Biochemist: The target is a dTDP-4-dehydrorhamnose 3,5-epimerase family protein from Vibrio aestuarianus, and the binder is an antibody Fv.

Target sequence: MQIKKTKFEGLFIIKMNAFEDDRGSLTKFWLKNDLSEVMSECEEAYFSYSKSKTFRGLHYQSAGKAQGKYIVCVNGNVLDVAVDLRPNSATFGEVFLYDLCENSKEALYIPEGFAHGFYSYTKSIVLNLSNSKYSPGDELCFLWSSISALNNLDVQNISAKDTNGLILREYLNEISNSRS

Starting heavy and light chains: VH: EVQLQESGPSLVKPSQTLSLTCSVTGDSIILVPSSWIRKFPGNKLEYMGYIISYRYIHYHPSLKSRISITRDTSKNQYYLQLNSVTTEDTATYYCARNSGEYWGQGTSVTVSS VL: DIVLTQSPATLSVTPGDSVSLSCRASQSVDKNLHWYQQKSHESPRLLIKYATTLLSGIPSRFSGSGSGTDFTLSINSVETEDFGMYFCQQDDDNPFTFGGGTKLEIK

Predicted complex (target, then binder):
């Protein structure tokens, strides 16, 4: 596996190995020794099925329950969205956007301190490995439409929880003001 | 206001490559699917394919061996290339975006010797 | 491929009549079914998205219904500008496909 850095410290694009023959392909999406410096342990793993034009997120778990997430799109195509909420980060408040699709052979590692979500362009199956368990009492939600880069997305399926998310700019302003 | 405009040749000889450009104004082509659709004589529509990013491009299976859809985000343009054309590729070609809310005016392409 | 079958192929009516156009999908497309109008020498115009949602600027005499495999476009009191071709289109699964069309013509 190859690990590619981004401008976001600790956020990585992982190139996975695929083995192909006349029957199809096999992709190893997780190898402990290759990924030990990315995510040392997995506490929870799950997959989701999303109808086309679904938005999930953005979700953030607070300190003490913070999550790093390893994301793979095994079927379909999603726009992956992450926002750096780490107050002392050089990329604080900046938005990461990345297309993940079934044929790219890529995974993303979203480190602790990011809000994370995705939009499904098509019916999509997304695998998630996390180094911390889901803790609903420690979760904040951010409204996807409060991110200006996403304003042209055609969102047709979204949960009531995700519809009632915080406005990102207001949250960032509060964090910035409390630092001074 | 979003506007799409097709450009390219109106006449192409058999076995040659058809190349078309869609110029988009009033919105960015980044993050939104950009499509090519054609209408044959006889009022039949074919969804030729679309591009979301350089990593996700879908082509109609019947065209997969000879179609290419690409884009240039700095020019806010996307392109159709159709290789090895025959007279059966004679059609009006449209570019479209945002789940079909925006269409170009269409460009009529005739394939004949 | 998901096949969309439109019926009837041609529908001849007098202005003022109310009509229904059928689109049947070979498998479920959920609500991912869209209706277009195309008049001679014009680009297709999106009327209804996601089976039931009327686009802004489209007259309220147009409505859409259905989900899954069976869809209907209804025009209440056809006007002279409504004559032309009508297509359904699905974007639930690749490849995206159009129906064969219904021609709405004056009787």
């Amino acid at each position: 596996m190859q690990i590619k850095k981004t401008k976001f410290e600790g956020l990585f694009i992982i190139k996975m190995n695929a083995f192909e023959d006349d029957r199809g392909s096999l992709t190893k999406f997780w190898l402990k020794n290759d990924l030990s410096e990315v995510m040392s342990e997995c506490e929870e793993a799950y997959f989701s099925y999303s109808k086309s034009k679904t938005f999930r997120g953005l979700h953030y778990q607070s300190a003490g329950k913070a999550q790093g997430k390893y994301i793979v799109c095994v079927n379909g195509n999603v726009l992956d969205v992450a926002v750096d909420l780490r107050p002392n980060s050089a990329t604080f408040g900046e938005v990461f956007l990345y297309d993940l699709c079934e044929n790219s052979k890529e995974a993303l590692y979203i480190p602790e301190g990011f809000a994370h979500g995705f939009y499904s362009y098509t019916k999509s199956i997304v695998l998630n490995l996390s180094n911390s368990k889901y803790s609903p009492g420690d979760e904040l939600c951010f409204l996807w439409s409060s991110i200006s880069a996403l304003n042209n997305l055609d969102v047709q399926n979204i949960s009531a929880k995700d519809t009632n998310g915080l406005i990102l700019r207001e949250y960032l302003n509060e964090i910035s003001n409390s630092r001074s | 206001e979003v506007q799409l405009q097709e450009s390219g040749p109106s006449l192409v000889k058999p076995s040659q490559t058809l190349s078309l450009t869609c110029s988009v104004t009033g919105d960015s082509i980044i993050l939104v699917p950009s499509s090519w659709i054609r209408k044959f004589p006889g009022n039949k529509l074919e969804y030729m394919g679309y591009i979301i990013s350089y990593r996700y491009i879908h082509y109609h299976p019947s065209l997969k061996s000879r179609i290419s859809i690409t884009r240039d985000t700095s020019k806010n343009q996307y392109y159709l290339q159709l290789n090895s054309v025959t007279t059966e590729d004679t059609a009006t070609y449209y570019c479209a975006r945002n789940s079909g809310e925006y269409w170009g005016q269409g460009t009529s392409v005739t394939v004949s010797s | 491929d998901i096949v969309l079958t439109q019926s009837p192929a041609t529908l001849s009516v007098t202005p003022g009549d109310s009509v229904s156009l059928s689109c049947r999908a070979s498998q479920s497309v959920d609500k991912n079914l869209h209706w277009y109008q195309q008049k001679s020498h014009e680009s297709p115009r999106l009327l209804i998205k996601y089976a039931t949602t009327l686009l802004s600027g489209i007259p309220s005499r147009f409505s859409g219904s259905g989900s899954g495999t069976d869809f209907t476009l209804s025009i209440n009191s056809v006007e002279t500008e409504d004559f032309g071709m009508y297509f359904c289109q699905q974007d639930d699964d690749n490849p995206f496909t159009f129906g064969g069309g219904t021609k709405l013509e004056i009787k």

What is the site like?

Structural biologist: Numbering runs sequentially along each chain. The target presents hydrophobic Leu79, Leu97 and Tyr121, acidic Asp99, Glu106 and Asp154, and basic Lys51, Lys53 and Lys123, mostly on strands and loops. All structures and binding effects here are predictions, not experimental measurements.

Biochemist: The starting design is the current lead. What does heavy Y50T/Y54V do?

Structural biologist: Predicted affinity falls. Heavy Tyr50 only grazes target Thr122, and heavy Tyr54 has no stable partner. The smaller replacements leave no reliable pose, which those sparse contacts don't explain.

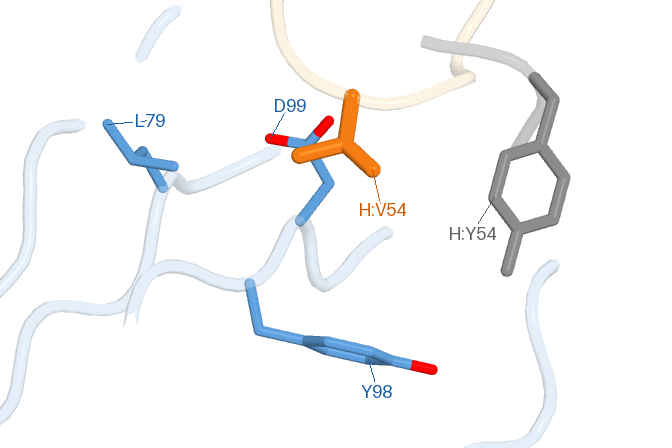
Heavy Y54V laid onto the earlier pose near target Leu79, Tyr98 and Asp99, with the old side chain gray, the new orange and the target blue. Each close-up shows one of several predicted models, with close polar atoms joined by dashes; a bond that most other predictions lack is treated as absent in the text.

Biochemist: And heavy L31N with light Y50H?

Structural biologist: The pair is predicted to weaken binding. Heavy Leu31 rests against target Leu79, its backbone hydrogen-bonding to Tyr121. Light Tyr50 lies against target Lys53, Asp154 and Gln156, hydrogen-bonding to Asp154. The candidate's placement is uncertain; polar asparagine may suit a leucine neighbor poorly, or histidine may lack the reach.

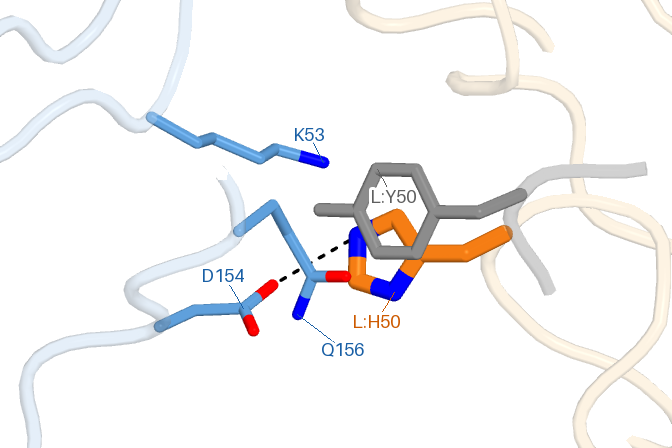
Light Y50H beside target Lys53, Asp154 and Gln156.

Biochemist: What about heavy L31F with light Y50F?

Structural biologist: The modelled interaction gets weaker, and no dependable pose emerges. Light Phe50 lacks the hydroxyl for bonding to target Asp154, while heavy Phe31 may fit less well than leucine against target Leu79. Either could be responsible.

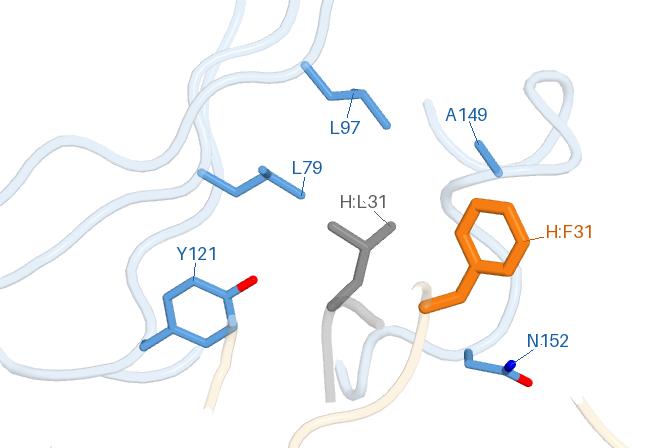
Heavy L31F among target Leu79, Leu97, Tyr121, Ala149 and Asn152.

Biochemist: How does heavy I52Y/Y56H fare?

Structural biologist: It is inferior by the score. Heavy Ile52 contacts target Tyr121, and heavy Tyr56 covers target Asn77 and Cys101. Enlarging one and shrinking the other may spoil the loop's fit, but the new contacts cannot be resolved.

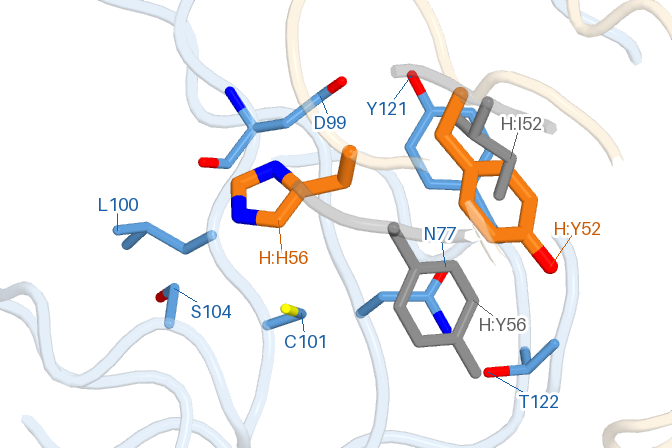
Heavy I52Y/Y56H near target Asn77, Asp99, Cys101 and Tyr121.

Biochemist: Take heavy S99D with light Y50E.

Structural biologist: Predicted affinity drops. Heavy Ser99 brushes target Lys53 and Asp154, both also contacted by light Tyr50. The candidate has no trustworthy pose. Added acids might attract the lysine, but could repel the aspartate, and the aromatic ring is gone.

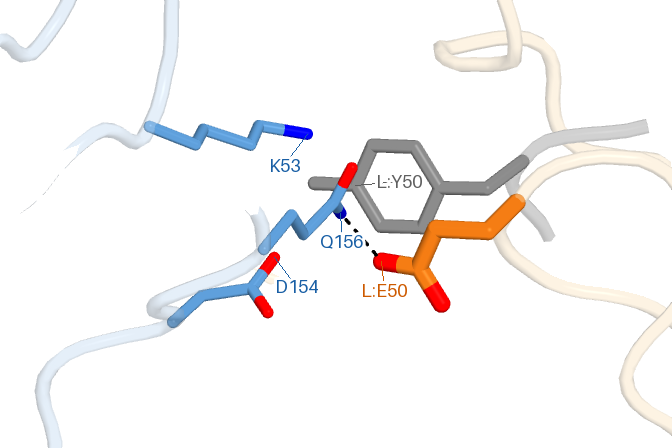
Light Y50E beside target Lys53, Asp154 and Gln156.

Biochemist: What happens with heavy V32I and light D92A?

Structural biologist: Binding is predicted to weaken, with the pose unresolved. Heavy Val32 only skims target Asn152, whereas light Asp92 forms a salt bridge with target Lys123. Alanine cannot make that bridge, a plausible cause, though the edits are not separated.

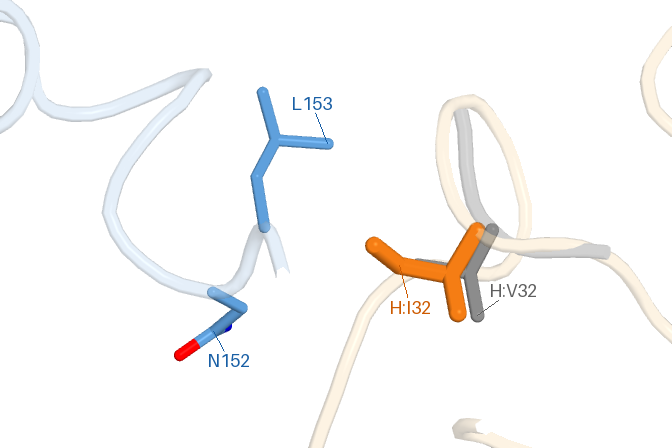
Heavy V32I near target Asn152 and Leu153.

Biochemist: And light D30Y alone?

Structural biologist: This candidate is inferior by the score. Light Asp30 pairs with target Lys51, and neutral tyrosine gives up that charge attraction. No credible pose shows anything making up for it.

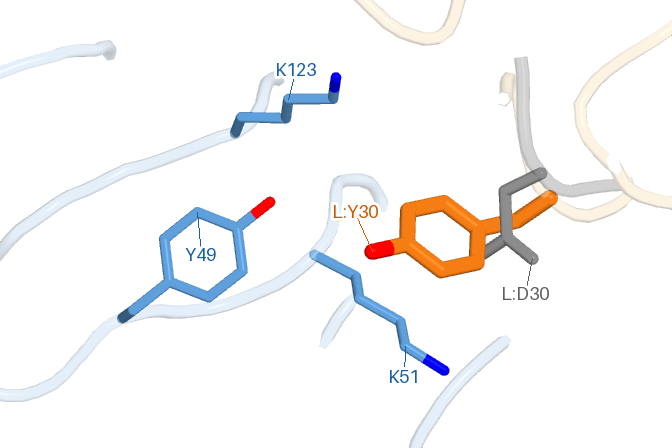
Light D30Y near target Tyr49, Lys51 and Lys123.

Biochemist: What does heavy S53G do?

Structural biologist: Predicted affinity rises sharply, and this candidate becomes the current lead. Heavy Ser53 hydrogen-bonds to target Asp99, while glycine only grazes Asp99 and Tyr121. Light Asn32 also loses its hydrogen bond to target Ser52. In exchange, heavy Tyr54 settles onto target Leu79 and Leu97, and heavy Leu31 reaches target Leu150. Glycine's small size and backbone freedom probably let its neighbors bury more hydrophobic surface, outweighing the lost bonds.

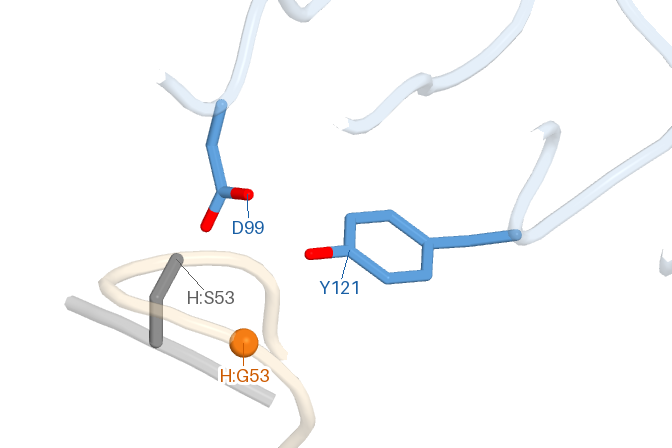
Heavy S53G near target Asp99 and Tyr121, with the old binder laid onto the new pose.

Biochemist: With heavy Gly53 in place, what about light D91E/N94Y?

Structural biologist: The modelled interaction gets much weaker. Light Glu91 keeps the salt bridge that aspartate makes with target Lys53. Light Asn94 has a marginal contact with target Thr122, but tyrosine finds no lasting partner, and heavy Tyr56 loses its own contact with Thr122. The larger side chains may shift the fit despite the conserved charge.

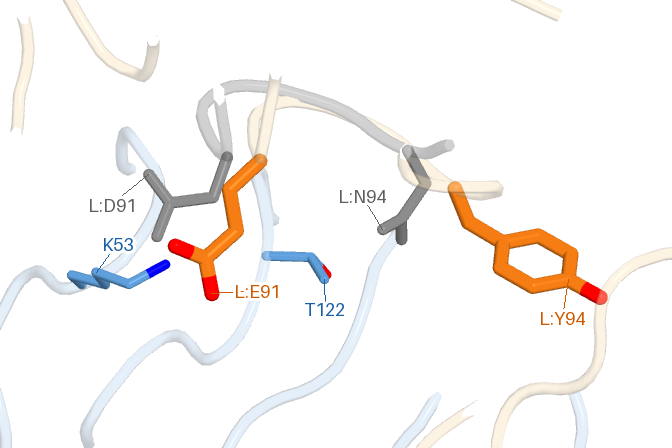
Light D91E/N94Y near target Lys53 and Thr122.

Biochemist: And heavy Y54W with light D91W?

Structural biologist: Predicted affinity falls steeply, and the pose becomes unreliable. Heavy Tyr54 nestles against target Leu79, Leu97 and Asp99, with a backbone hydrogen bond to Asp99. Tryptophan may not match that surface, and at light 91 it cannot keep the salt bridge to target Lys53.

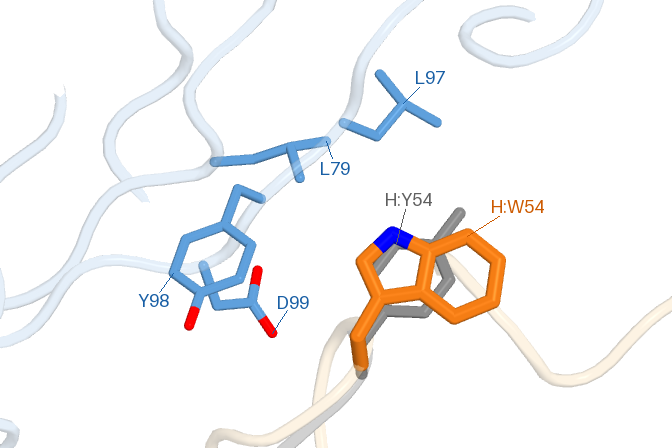
Heavy Y54W among target Leu79, Leu97, Tyr98 and Asp99.

Biochemist: How does heavy V32Y do?

Structural biologist: It is far inferior by the score. Where valine just skims target Asn152, tyrosine hydrogen-bonds to that residue's backbone and lies against Asn152 and Asp154. However, heavy Tyr56 comes away from target Tyr121 and Thr122. The bulky ring seems to gain local contacts at the expense of the wider fit.

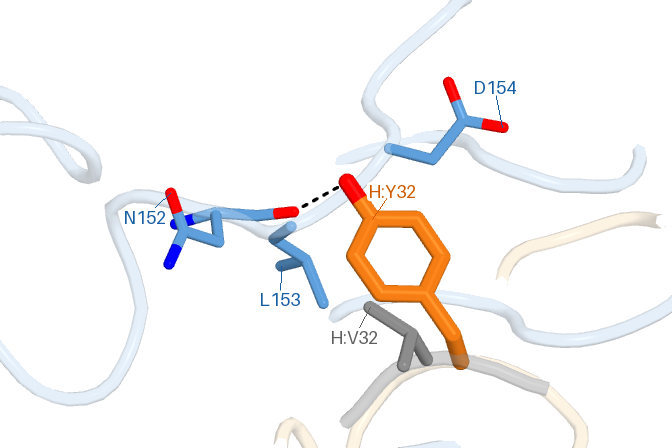
Heavy V32Y beside target Asn152, Leu153 and Asp154.

Biochemist: What about heavy Y54R/H58N?

Structural biologist: That is predicted to weaken binding greatly, leaving no convincing pose. Heavy His58 has no consistent target contact, so suspicion falls on heavy 54, without proof. Arginine could be drawn to target Asp99, but probably covers Leu79 and Leu97 less well than tyrosine.

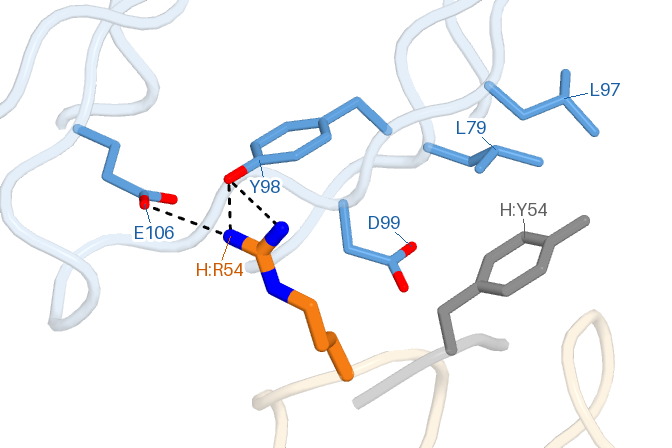
Heavy Y54R near target Leu79, Leu97, Asp99 and Glu106.

Biochemist: And heavy N98R with light D30Y?

Structural biologist: The modelled interaction gets stronger, making this the current lead. Heavy Asn98 has no stable partner, and arginine makes only glancing contact with target Asn152. Light Tyr30 trades the salt bridge for packing against target Lys51, whose long aliphatic stem can suit a ring. These contacts do not clearly explain the gain. Light D30Y alone lowers predicted affinity in the starting design, so its value may depend on heavy Gly53 or Arg98, or the arginine may simply outweigh it.

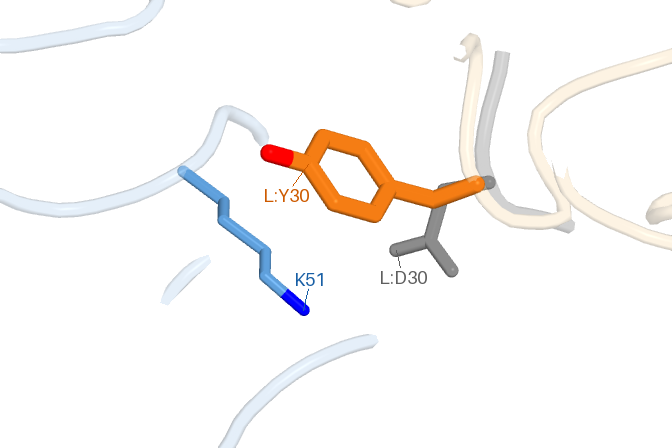
Light D30Y beside target Lys51.

Biochemist: From there, what does heavy Y54H/Y56S do?

Structural biologist: Predicted affinity falls a long way. Heavy Tyr54 covers target Leu79 and Leu97. Heavy Tyr56 hydrogen-bonds to target Asn77 and spreads across Asn77, Cys101, Tyr121 and Thr122. Both bond through their backbones to target Asp99. The candidate cannot be placed with confidence, presumably because smaller, more polar side chains surrender much of that coverage.

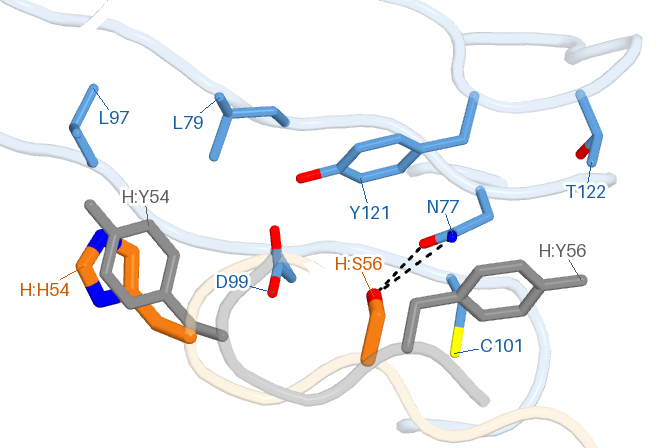
Heavy Y54H/Y56S among target Asn77, Leu79, Leu97, Cys101 and Tyr121.

Biochemist: Which design is best overall?

Structural biologist: The one carrying heavy S53G/N98R and light D30Y. It is far superior to the start by the score, and its interface is confidently predicted.

Final heavy and light chains: VH: EVQLQESGPSLVKPSQTLSLTCSVTGDSIILVPSSWIRKFPGNKLEYMGYIIGYRYIHYHPSLKSRISITRDTSKNQYYLQLNSVTTEDTATYYCARRSGEYWGQGTSVTVSS VL: DIVLTQSPATLSVTPGDSVSLSCRASQSVYKNLHWYQQKSHESPRLLIKYATTLLSGIPSRFSGSGSGTDFTLSINSVETEDFGMYFCQQDDDNPFTFGGGTKLEIK

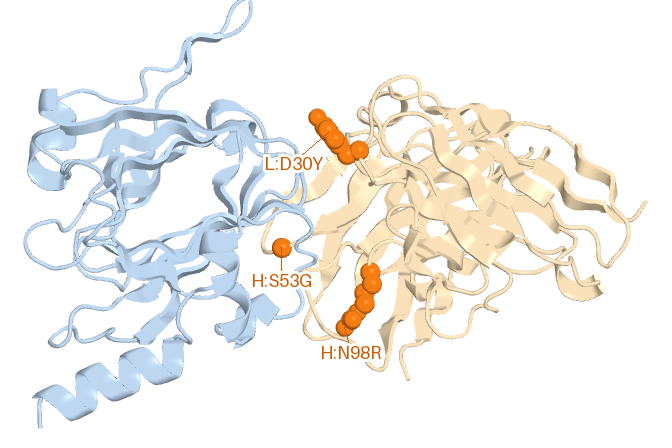
The final complex, with the target pale blue, the binder pale orange and the side chains that differ from the start as orange spheres.

Biochemist: So what does this target want from a binder?

Structural biologist: The predictions favor glycine at heavy 53, with heavy Leu31 and Tyr54 covering the target's leucine patch and heavy Ile52 against target Tyr121. Heavy Tyr56 supplies a broad ring beside target Asn77, and heavy Arg55 a positive charge for target Glu106.

On the light chain, they favor Asp91 and Asp92 opposite target Lys53 and Lys123, and Tyr50 for packing and hydrogen bonding at target Lys53 and Asp154. Light Tyr30 is supported only alongside heavy Gly53 and Arg98.

They argue against a bulky ring at heavy 32, and against replacing heavy Tyr54, heavy Tyr56, light Tyr50 or light Asp91 and Asp92, though the evidence on those replacements comes only from paired edits.